# Recognition of GH18144 by an antibody Fv

The target is GH18144 from Deinococcus: MTYQREKLWRVAADEPATPEGCATVLRIMRAHGRPMSLSLIVGRAAPMSARLVAACISDLIVMQEEVSINDAELFELERP

The starting Fv, with its heavy and light chains each numbered sequentially: VH: EVQLVQSGAEVKKPGESLKISCKGSGYSFFGFNFHWVRQAPGQRLEWMGSILEEVGVPAYNQKFKDRFVFSLDTSVSTAYLQISSLKAEDTAVYYCARFLLFRKDYWGQGTTVTVSS VL: DIQMTQSPSSVSASVGDRVTITCSASQGTGKGLNWYQQKPGKAPKLLIYHKSKLQSGVPSRFSGSGSGTDFTLTISSLQPEDFATYYCQYNNFLLATFGGGTKLEIK

Computed backbone of the complex, before any changes:
């Protein structure tokens, strides 16, 4: 058995954030109530693709300013 | 101290391939995206693309979506950039970086690639 | 994708001068606007993040301002070590774009 130590990624089509996707991510984060990893958000957001979740988180952080990332590299809701 | 250490300079001929490594230390090799940025001699910084390790989401500058392949090996905390079918215009310094847009970023020292006949 | 237009492409100035560099984005950047300094043979160094926040260890003579699509980096009193090339950058966590750069040269 050959152990594979390397993961490759190839070009894939972009999937832009959607208002519905962003609302879903916020709902998940509000329900959880503590900082969340990307993989935990992706798991809770099924059947949203990981690409769509990442795009929504990006928009929520950068454009909407509803989400931030803390020193432990976990996503958290911005305070009002 | 967080560091990104890149593989050494490469001199290549057109049509050949290469693989640049970027080894991280001094932090958890976790979460996020590694970015690749190139700079041809005397030219501007040019973002090539990124890859999110945790969820396998690549993003490419459209200019680099062919011939350029990103990969990660988390067991040795190393990101890779493969370039195939090298052209003279691929002559540049290639940087790896982690852009932690929330207060910090980290850059490798750069890998000089020269492609000439 | 967001396009970043930076001006001037070069500026010649003396120690003690006030210098301003501008960056224009093709669409709003939100918090994703940063400024970098690069000296020859070195990787870029982050100066300003989130439009106006000063990175740790960066002198207070550097400041960033602007919103929406138009941004300015200001060096209030130029020092000898400030002669370098400066880049604005859009960064949205997933992708990034650099401006064309501004080379700051000693007069």
């Amino acid at each position: 058995m050959t152990y594979q130590r390397e993961k490759l990624w190839r070009v894939a089509a972009d999937e832009p954030a959607t208002p519905e996707g962003c609302a879903t991510v916020l709902r998940i984060m509000r329900a959880h109530g503590r900082p969340m990893s990307l993989s935990l958000i992706v798991g809770r957001a099924a059947p949203m693709s990981a690409r769509l979740v990442a795009a929504c988180i990006s928009d929520l952080i950068v454009m909407q300013e509803e989400v931030s990332i803390n020193d432990a590299e976990l996503f958290e809701l911005e305070r009002p | 101290e967080v560091q990104l250490v890149q593989s050494g300079a490469e001199v290549k001929k057109p049509g050949e391939s290469l693989k640049i490594s970027c080894k991280g230390s001094g932090y958890s090799f976790f979460g996020f995206n590694f970015h690749w940025v190139r700079q041809a001699p005397g030219q501007r910084l040019e973002w090539m693309g990124s890859i999110l390790e945790e969820v396998g989401v690549p993003a490419y500058n459209q200019k680099f979506k062919d011939r350029f392949v990103f990969s990660l090996d988390t067991s040795v905390s190393t990101a890779y950039l493969q370039i195939s079918s090298l052209k003279a215009e691929d002559t540049a310094v290639y940087y790896c970086a982690r852009f932690l847009l929330f207060r910090k970023d980290y850059w490798g020292q750069g890998t000089t690639v020269t492609v000439s006949s | 994708d967001i396009q970043m237009t930076q001006s001037p492409s070069s500026v010649s100035a003396s120690v003690g001068d006030r210098v301003t560099i501008t960056c224009s984005a093709s669409q709003g950047t939100g918090k994703g606007l940063n400024w970098y300094q690069q000296k020859p043979g070195k990787a870029p160094k982050l100066l300003i993040y989130h439009k106006s926040k000063l990175q740790s260890g960066v002198p207070s003579r550097f400041s960033g301002s602007g919103s929406g699509t138009d941004f300015t980096l200001t060096i209030s009193s130029l020092q000898p070590e400030d002669f370098a090339t400066y880049y604005c950058q859009y960064n949205n966590f997933l992708l990034a774009t650099f401006g064309g750069g501004t080379k700051l040269e000693i007069k």

Every structure and every effect on binding described here comes from computation, not from experiment.

## The light-chain loops and heavy CDR-H2

The first candidate carries light F93L and L94V in CDR-L3. Light Phe93 rests against target Ser58 and Phe75, and light Leu94 against the target's helical Ala54, Ala55 and Ser58. Once the pair is introduced, the predicted interaction persists essentially unaltered. Light Leu93 keeps its predecessor's partners, adds target Ile57 and forms a backbone hydrogen bond to Ser58, while light Val94 only grazes the alanines. Gain and loss may cancel, and the starting design remains the running best.

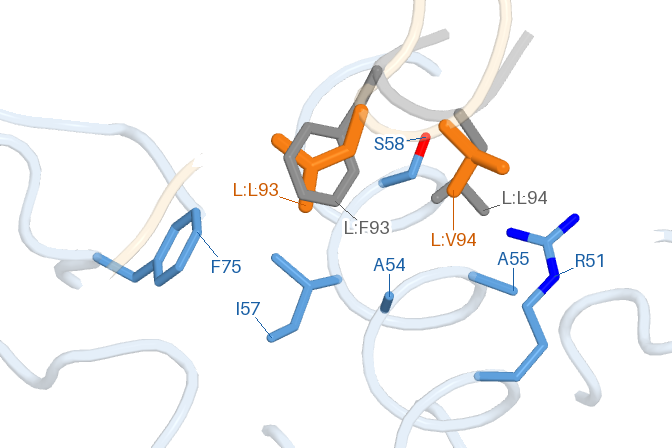
Light F93L and L94V near target Ala54, Ala55, Ile57, Ser58 and Phe75, with old side chains gray, new ones orange and target residues blue. Only one of the repeated predictions is pictured each time, with dashes for its possible hydrogen bonds; the text follows the consensus of the predictions, so the two can differ.

Heavy L52Y enlarges a CDR-H2 residue that just brushes target Ala54, and comes with light L94F at the same helix. The model reports impaired binding. Heavy Tyr52 reaches target Leu38, but heavy Val55 loses it, and light Phe94 gives up target Ser58. These rings seem to displace contacts more than add them.

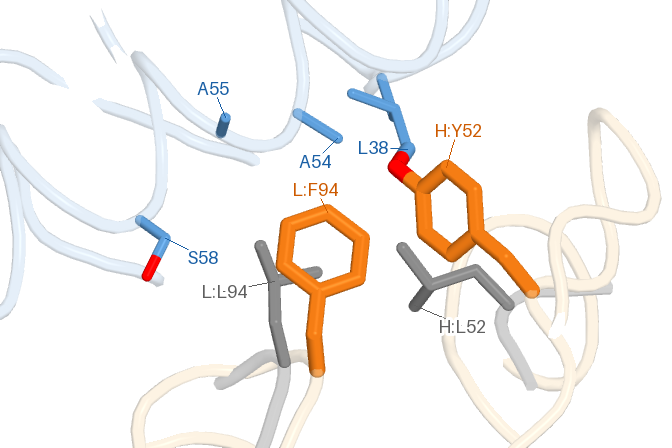
Light L94F and heavy L52Y beside target Leu38, Ala54, Ala55 and Ser58.

Next, light F93L is paired with light K31R in CDR-L1. Light Lys31 makes a backbone-to-backbone hydrogen bond with target Val62, lies against Glu65 and forms a salt bridge with Glu78. For this variant, binding is predicted to improve. Light Arg31 preserves all this, leans on Val62 and adds hydrogen bonds to the target backbone at Ile61 and Val67, while light Leu93 moves to target Ile69. Arginine's branched guanidinium can serve more acceptors than lysine's amine, a plausible source of the gain, though the leucine may contribute. Both substitutions enter the running best.

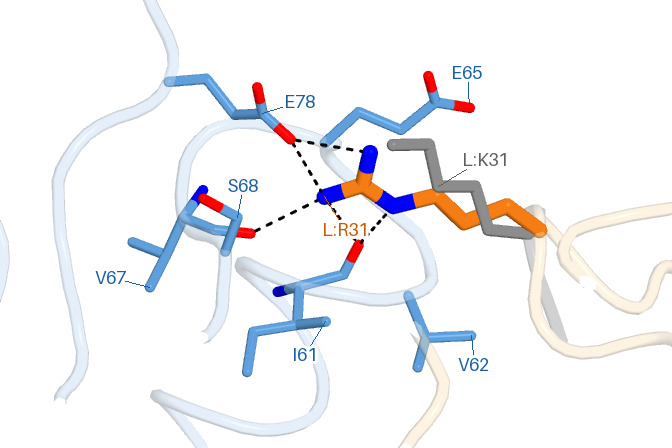
Light K31R among target Ile61, Val62, Glu65, Val67 and Glu78.

Heavy A59L alters a CDR-H2 residue at the fringe of target Ala12. Its partner, light N92I, replaces a residue that touches target Val62 and hydrogen-bonds through its backbone to Ser58. Against the running best, the pair is computed to be far worse. Light Ile92 keeps those contacts and adds target Leu8, while heavy Leu59 merely skims target Arg51. The Fv settles differently, perhaps to accommodate the added bulk, but the contacts do not explain so large a drop.

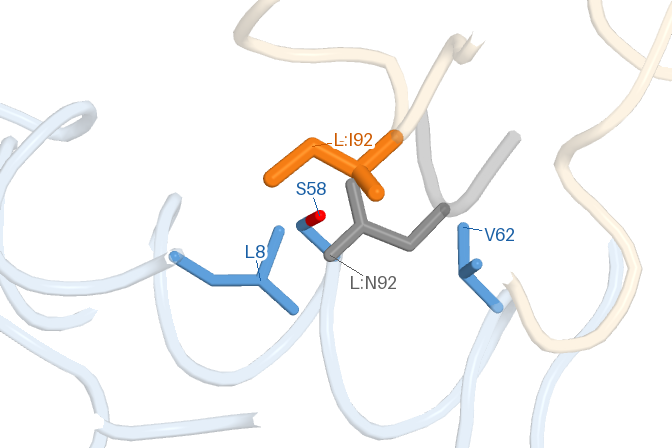
Light N92I with target Leu8, Ser58 and Val62.

## The heavy-chain loops and light CDR-L1

Heavy G56N changes a CDR-H2 residue with no lasting hold on the target, while heavy F102L removes a CDR-H3 ring from target Ile61 and Ile69. Predicted affinity stands about level with that of the running best, which is retained. Neither new residue engages the target consistently, but the Fv repositions and heavy Glu54 gains a hydrogen bond to the backbone of target Leu38. The ring appears dispensable in this combination.

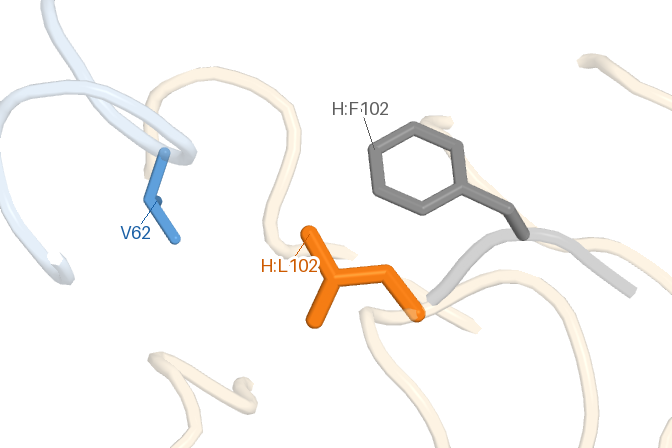
Heavy F102L near target Val62, with the old binder laid onto the new pose.

Heavy R98H replaces the CDR-H3 salt-bridge partner of target Glu73, and light R31N replaces the arginine that links target Glu78 with the nearby backbone. Once these are introduced, the modelled interaction weakens. Heavy His98 loses touch with the target. Light Asn31 keeps the Val62 backbone bond and hydrogen-bonds to Glu65, but misses Ile61, Val67 and Glu78. Shorter, largely uncharged side chains probably serve these acidic sites less well, although their shares cannot be separated.

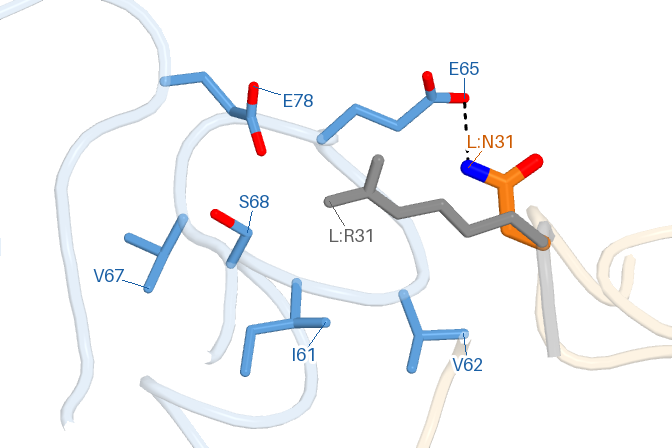
Light R31N with target Ile61, Val62, Glu65, Val67 and Glu78.

Heavy F32Y adds a hydroxyl to the CDR-H1 ring that now meets target Phe75, and light G32S gives a side chain to a CDR-L1 position hardly touching target Val62. Modelling indicates roughly unaltered binding. Heavy Tyr32 disengages, while light Ser32 settles against Val62 and the heavy framework regains hydrogen bonds to target Glu6 and Trp9. These changes may balance, and neither substitution is kept.

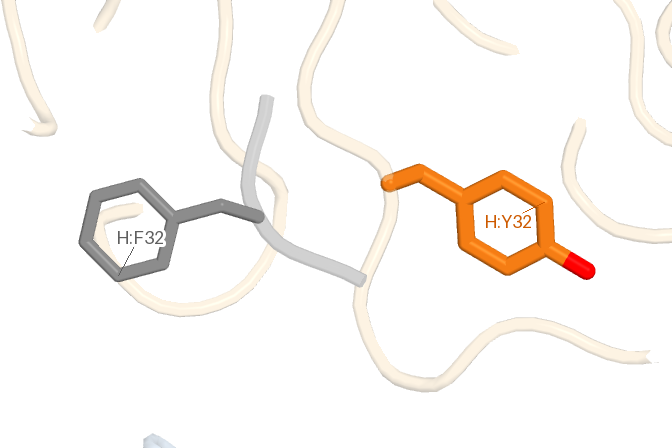
Heavy F32Y, with the old binder laid onto the new pose and no target residue close enough to draw.

Light G32S is then combined with heavy F32L, which removes the ring facing target Phe75 altogether. For this variant, predicted binding persists almost unchanged. Heavy Leu32 turns to target Glu73, and light Ser32 again meets Val62. Heavy Arg98 loses its salt bridge to Glu73, which suggests that this bridge is not essential.

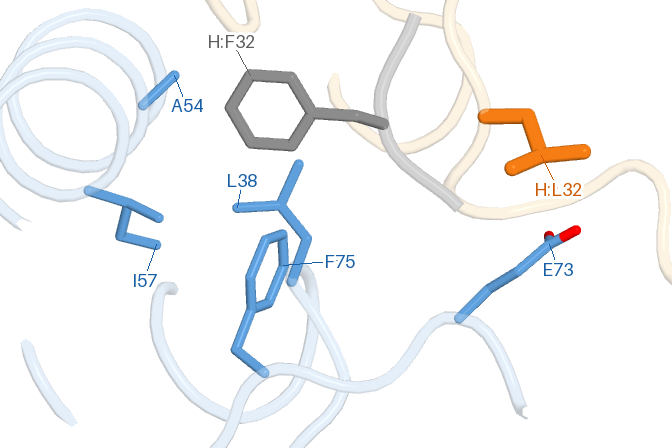
Heavy F32L near target Leu38, Ala54, Ile57, Glu73 and Phe75.

Heavy K104R changes a CDR-H3 residue just within reach of target Asp71, while light R31G strips away the side chain bound to target Ile61, Val67 and Glu78. The computed comparison with the running best comes out worse. Heavy Arg104 gains a hydrogen bond to the Asp71 backbone, but light Gly31 retains only the backbone bond to Val62. The missing arginine network is the likelier cause.

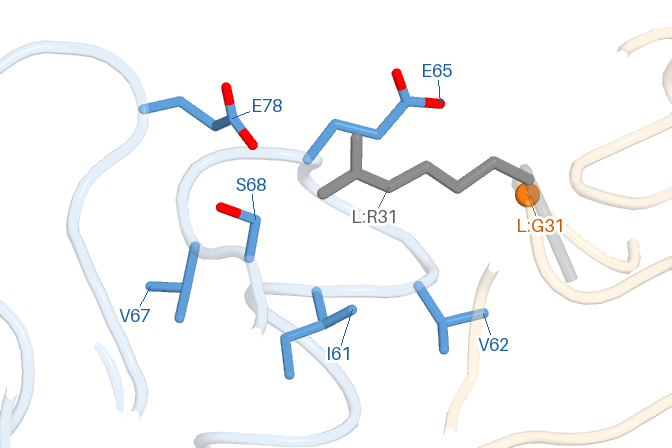
Light R31G with target Ile61, Val62, Glu65, Val67 and Glu78.

## CDR-L3 and the loops around it

Heavy L101P alters a CDR-H3 residue that grazes target Val62, and light N92L replaces the asparagine at target Ser58 and Val62. Predicted affinity stands below that of the running best. Heavy Pro101 meets target Ile61 and Ile69, and light Leu92 keeps the asparagine's contacts. However, the Fv moves and light Leu94 leaves Ser58. Proline's constrained backbone or leucine's shape may disturb how the loops sit.

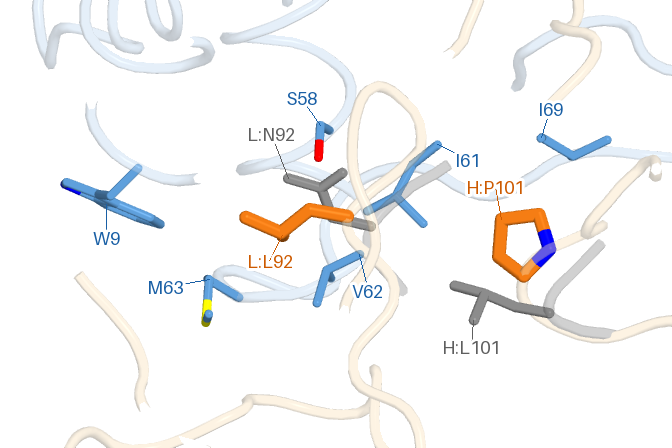
Light N92L and heavy L101P near target Ser58, Ile61, Val62 and Ile69, with the old binder laid onto the new pose.

Light R31K restores lysine at the site facing target Glu78, and light N92R puts a long cation in place of the asparagine beside Ser58 and Val62. Once both are introduced, the predicted interaction weakens greatly. Light Lys31 pairs with Glu65 instead of Glu78 and lacks the bonds to Ile61 and Val67. Light Arg92 hydrogen-bonds to Ser58, but no longer through its backbone, and in the altered pose heavy Phe32 leaves target Phe75. Positive charge alone evidently does not reproduce the network of light Arg31.

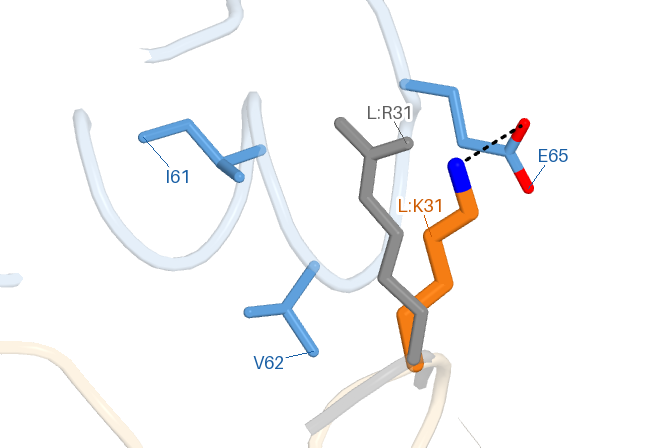
Light R31K beside target Ile61, Val62 and Glu65, with the old binder laid onto the new pose.

Heavy F32L, at the contact with target Phe75, now accompanies light L94W, whose leucine lies against target Ala54 and Ser58. The model returns essentially unaltered binding. Heavy Leu32 holds Phe75, while light Trp94 spans target Leu38, Ala54 and Phe75 and hydrogen-bonds to the Ala54 backbone. The Fv shifts, and heavy Pro58 and Tyr60 release target Arg10, possibly offsetting the indole's gains. The running best stays.

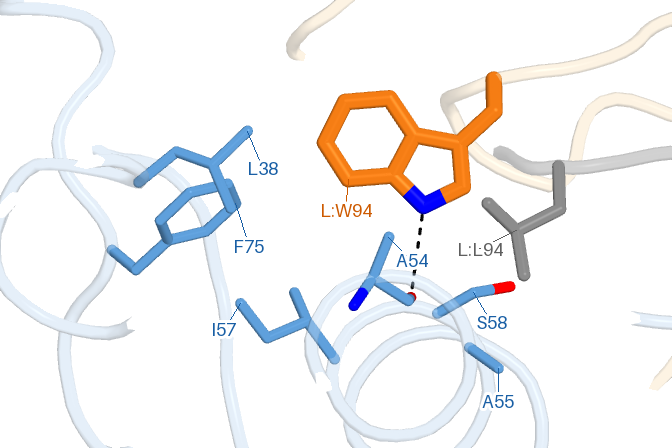
Light L94W among target Leu38, Ala54, Ser58 and Phe75.

Heavy F32W enlarges the ring against target Phe75, and heavy F99M changes a CDR-H3 residue without persistent target contact. For this variant, binding is expected to improve. Heavy Trp32 covers both Ile69 and Phe75 of the target, and heavy Lys104 gains contact with Glu73. The broad indole plausibly fits this hydrophobic patch better. Heavy Met99 stays clear of the target but could act indirectly, and both substitutions join the running best.

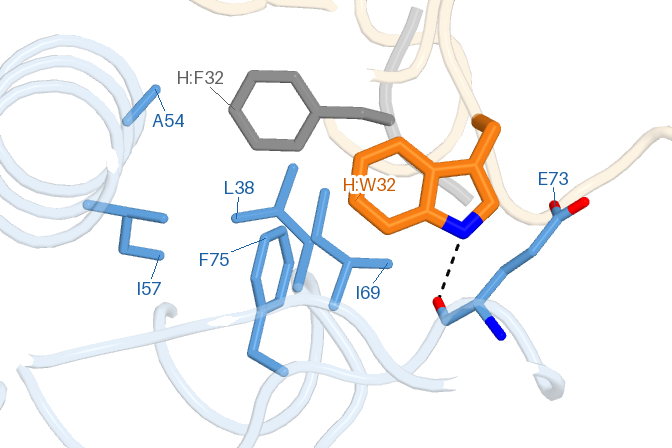
Heavy F32W near target Ile69, Glu73 and Phe75.

Heavy F34I changes a CDR-H1 residue that does not engage the target, and light N92L revisits the residue backbone-bonded to target Ser58. Relative to the running best, the prediction is worse. Light Leu92 keeps that bond and touches Val62, while heavy Ile34 remains out of contact. The Fv reorients and heavy Lys104 no longer rests against target Glu73. Altered support for the loops is a possible cause, but the contacts reveal little.

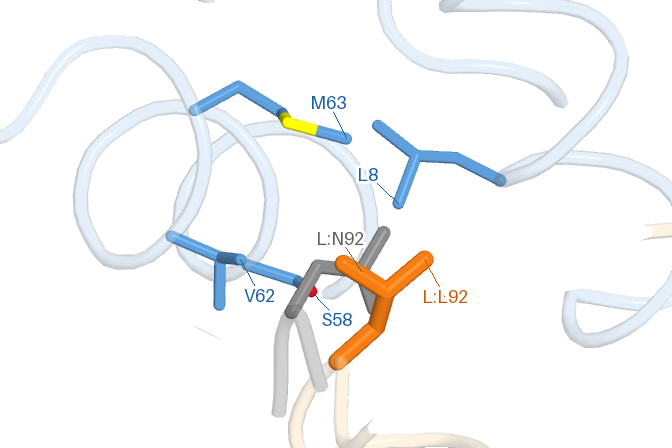
Light N92L with target Leu8, Ser58, Val62 and Met63.

## The target helix and strand edge

Light R31W replaces the arginine bound to target Ile61, Val67 and Glu78, while light N92S shortens the residue bonded to Ser58. Predicted affinity stands far below that of the running best. Light Ser92 keeps its backbone bond, though light Leu94 loses Ser58. Light Trp31 hydrogen-bonds to Val62 and Glu65 but loses the salt bridge and the bonds to Ile61 and Val67. A neutral indole seems a poor match for this cluster of acceptors.

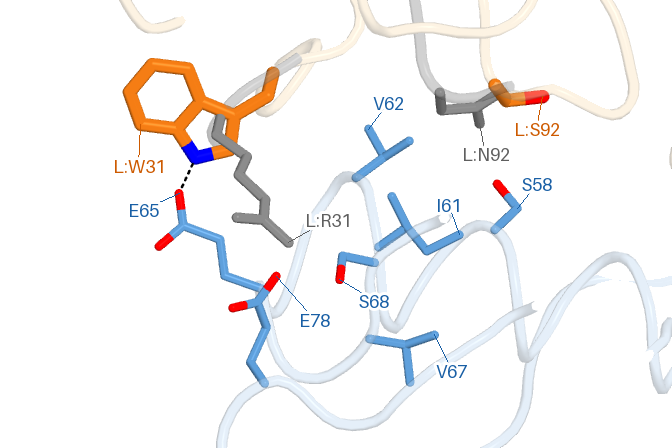
Light R31W and N92S near target Ser58, Ile61, Val62, Glu65, Val67 and Glu78.

Heavy P58T alters the CDR-H2 proline that lies against target Trp9 and Ala12 and backbone-bonds to Arg51. Light G30Y enlarges a CDR-L1 residue skirting target Val62 and Met63. Once they are introduced, the modelled interaction weakens sharply. Heavy Thr58 trades Ala12 for a hydrogen bond to the Arg10 backbone, and light Tyr30 reaches Met63. Meanwhile, CDR-L3 loses its backbone bond to target Ser58 and its contact with Ile69. Proline's rigidity or glycine's freedom may be needed to shape these loops.

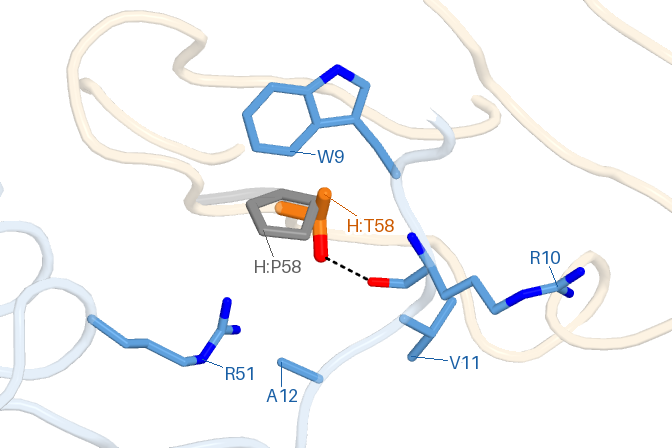
Heavy P58T with target Trp9, Arg10, Val11, Ala12 and Arg51.

Heavy W32L removes the indole from target Ile69 and Phe75, and light N92V replaces the asparagine bonded to Ser58. The model shows about the same binding as before. Heavy Leu32 touches Glu73 and Phe75, and heavy Lys104 loses contacts with target Asp71 and Glu73. Light Val92 nestles against Ser58 and Val62, while light Leu93 takes over the Ser58 backbone bond and gains target Ala54 and Ile57. A closer fit to the helix may compensate, and neither substitution is kept.

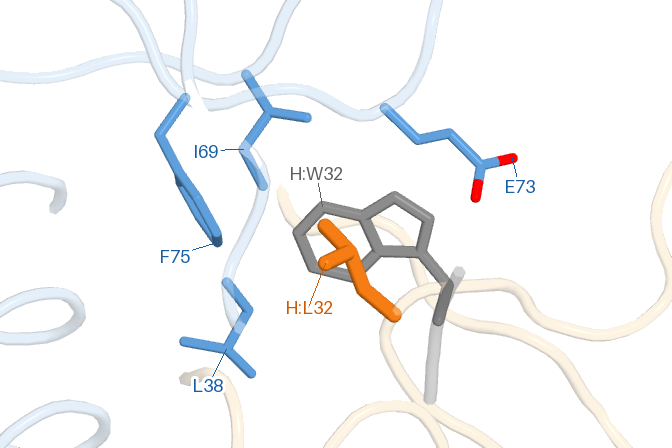
Heavy W32L near target Leu38, Ile69, Glu73 and Phe75.

## What the target asks of a binder

The best design overall carries heavy F32W and F99M with light K31R and F93L. It is predicted to bind far better than the starting Fv, with a confidently modelled interface.

Its sequence is: VH: EVQLVQSGAEVKKPGESLKISCKGSGYSFFGWNFHWVRQAPGQRLEWMGSILEEVGVPAYNQKFKDRFVFSLDTSVSTAYLQISSLKAEDTAVYYCARMLLFRKDYWGQGTTVTVSS VL: DIQMTQSPSSVSASVGDRVTITCSASQGTGRGLNWYQQKPGKAPKLLIYHKSKLQSGVPSRFSGSGSGTDFTLTISSLQPEDFATYYCQYNNLLLATFGGGTKLEIK

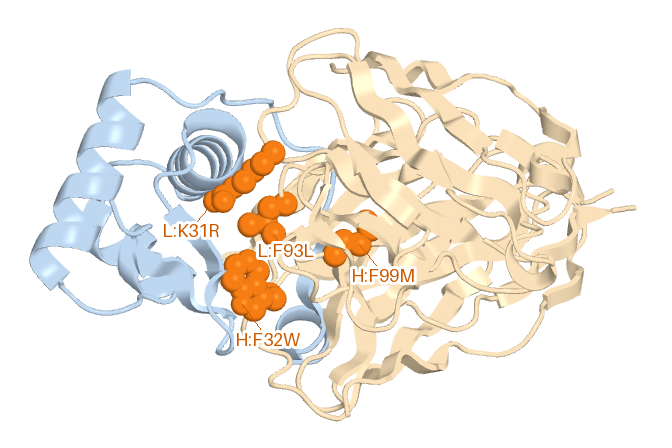
The final complex, with the target pale blue, the binder pale orange and side chains that differ from the start as orange spheres.

The predictions most clearly favor arginine at light 31, where it pairs with target Glu78 and bonds to the backbone of Ile61 and Val67. Every candidate that replaces it fares worse, though each carries a second substitution. They also favor tryptophan at heavy 32, alongside heavy Met99, over the target's hydrophobic Ile69 and Phe75, although leucine is tolerated in several combinations.

Around these sites, light Leu93 and Leu94 supply nonpolar contacts to target Ile69 and the helix, and heavy Arg98 and Lys104 meet the acidic patch at target Asp71 and Glu73. Heavy Glu54 hydrogen-bonds to target Ser39. The heavy framework also participates: its Phe70 and Leu72 pair backbone to backbone with target Trp9 and Lys7, and its Lys19 bridges to target Glu6. These framework residues are never varied, so their importance is inferred from structure alone.

The predictions favor keeping asparagine at light 92, where valine is the only replacement seen without a loss. They discourage extra bulk at light 30 or heavy 52 and 59, and the removal of heavy Pro58, at least in the pairings tried. Added contacts alone do not ensure better predicted binding, since a larger side chain often gains a partner while others are lost elsewhere.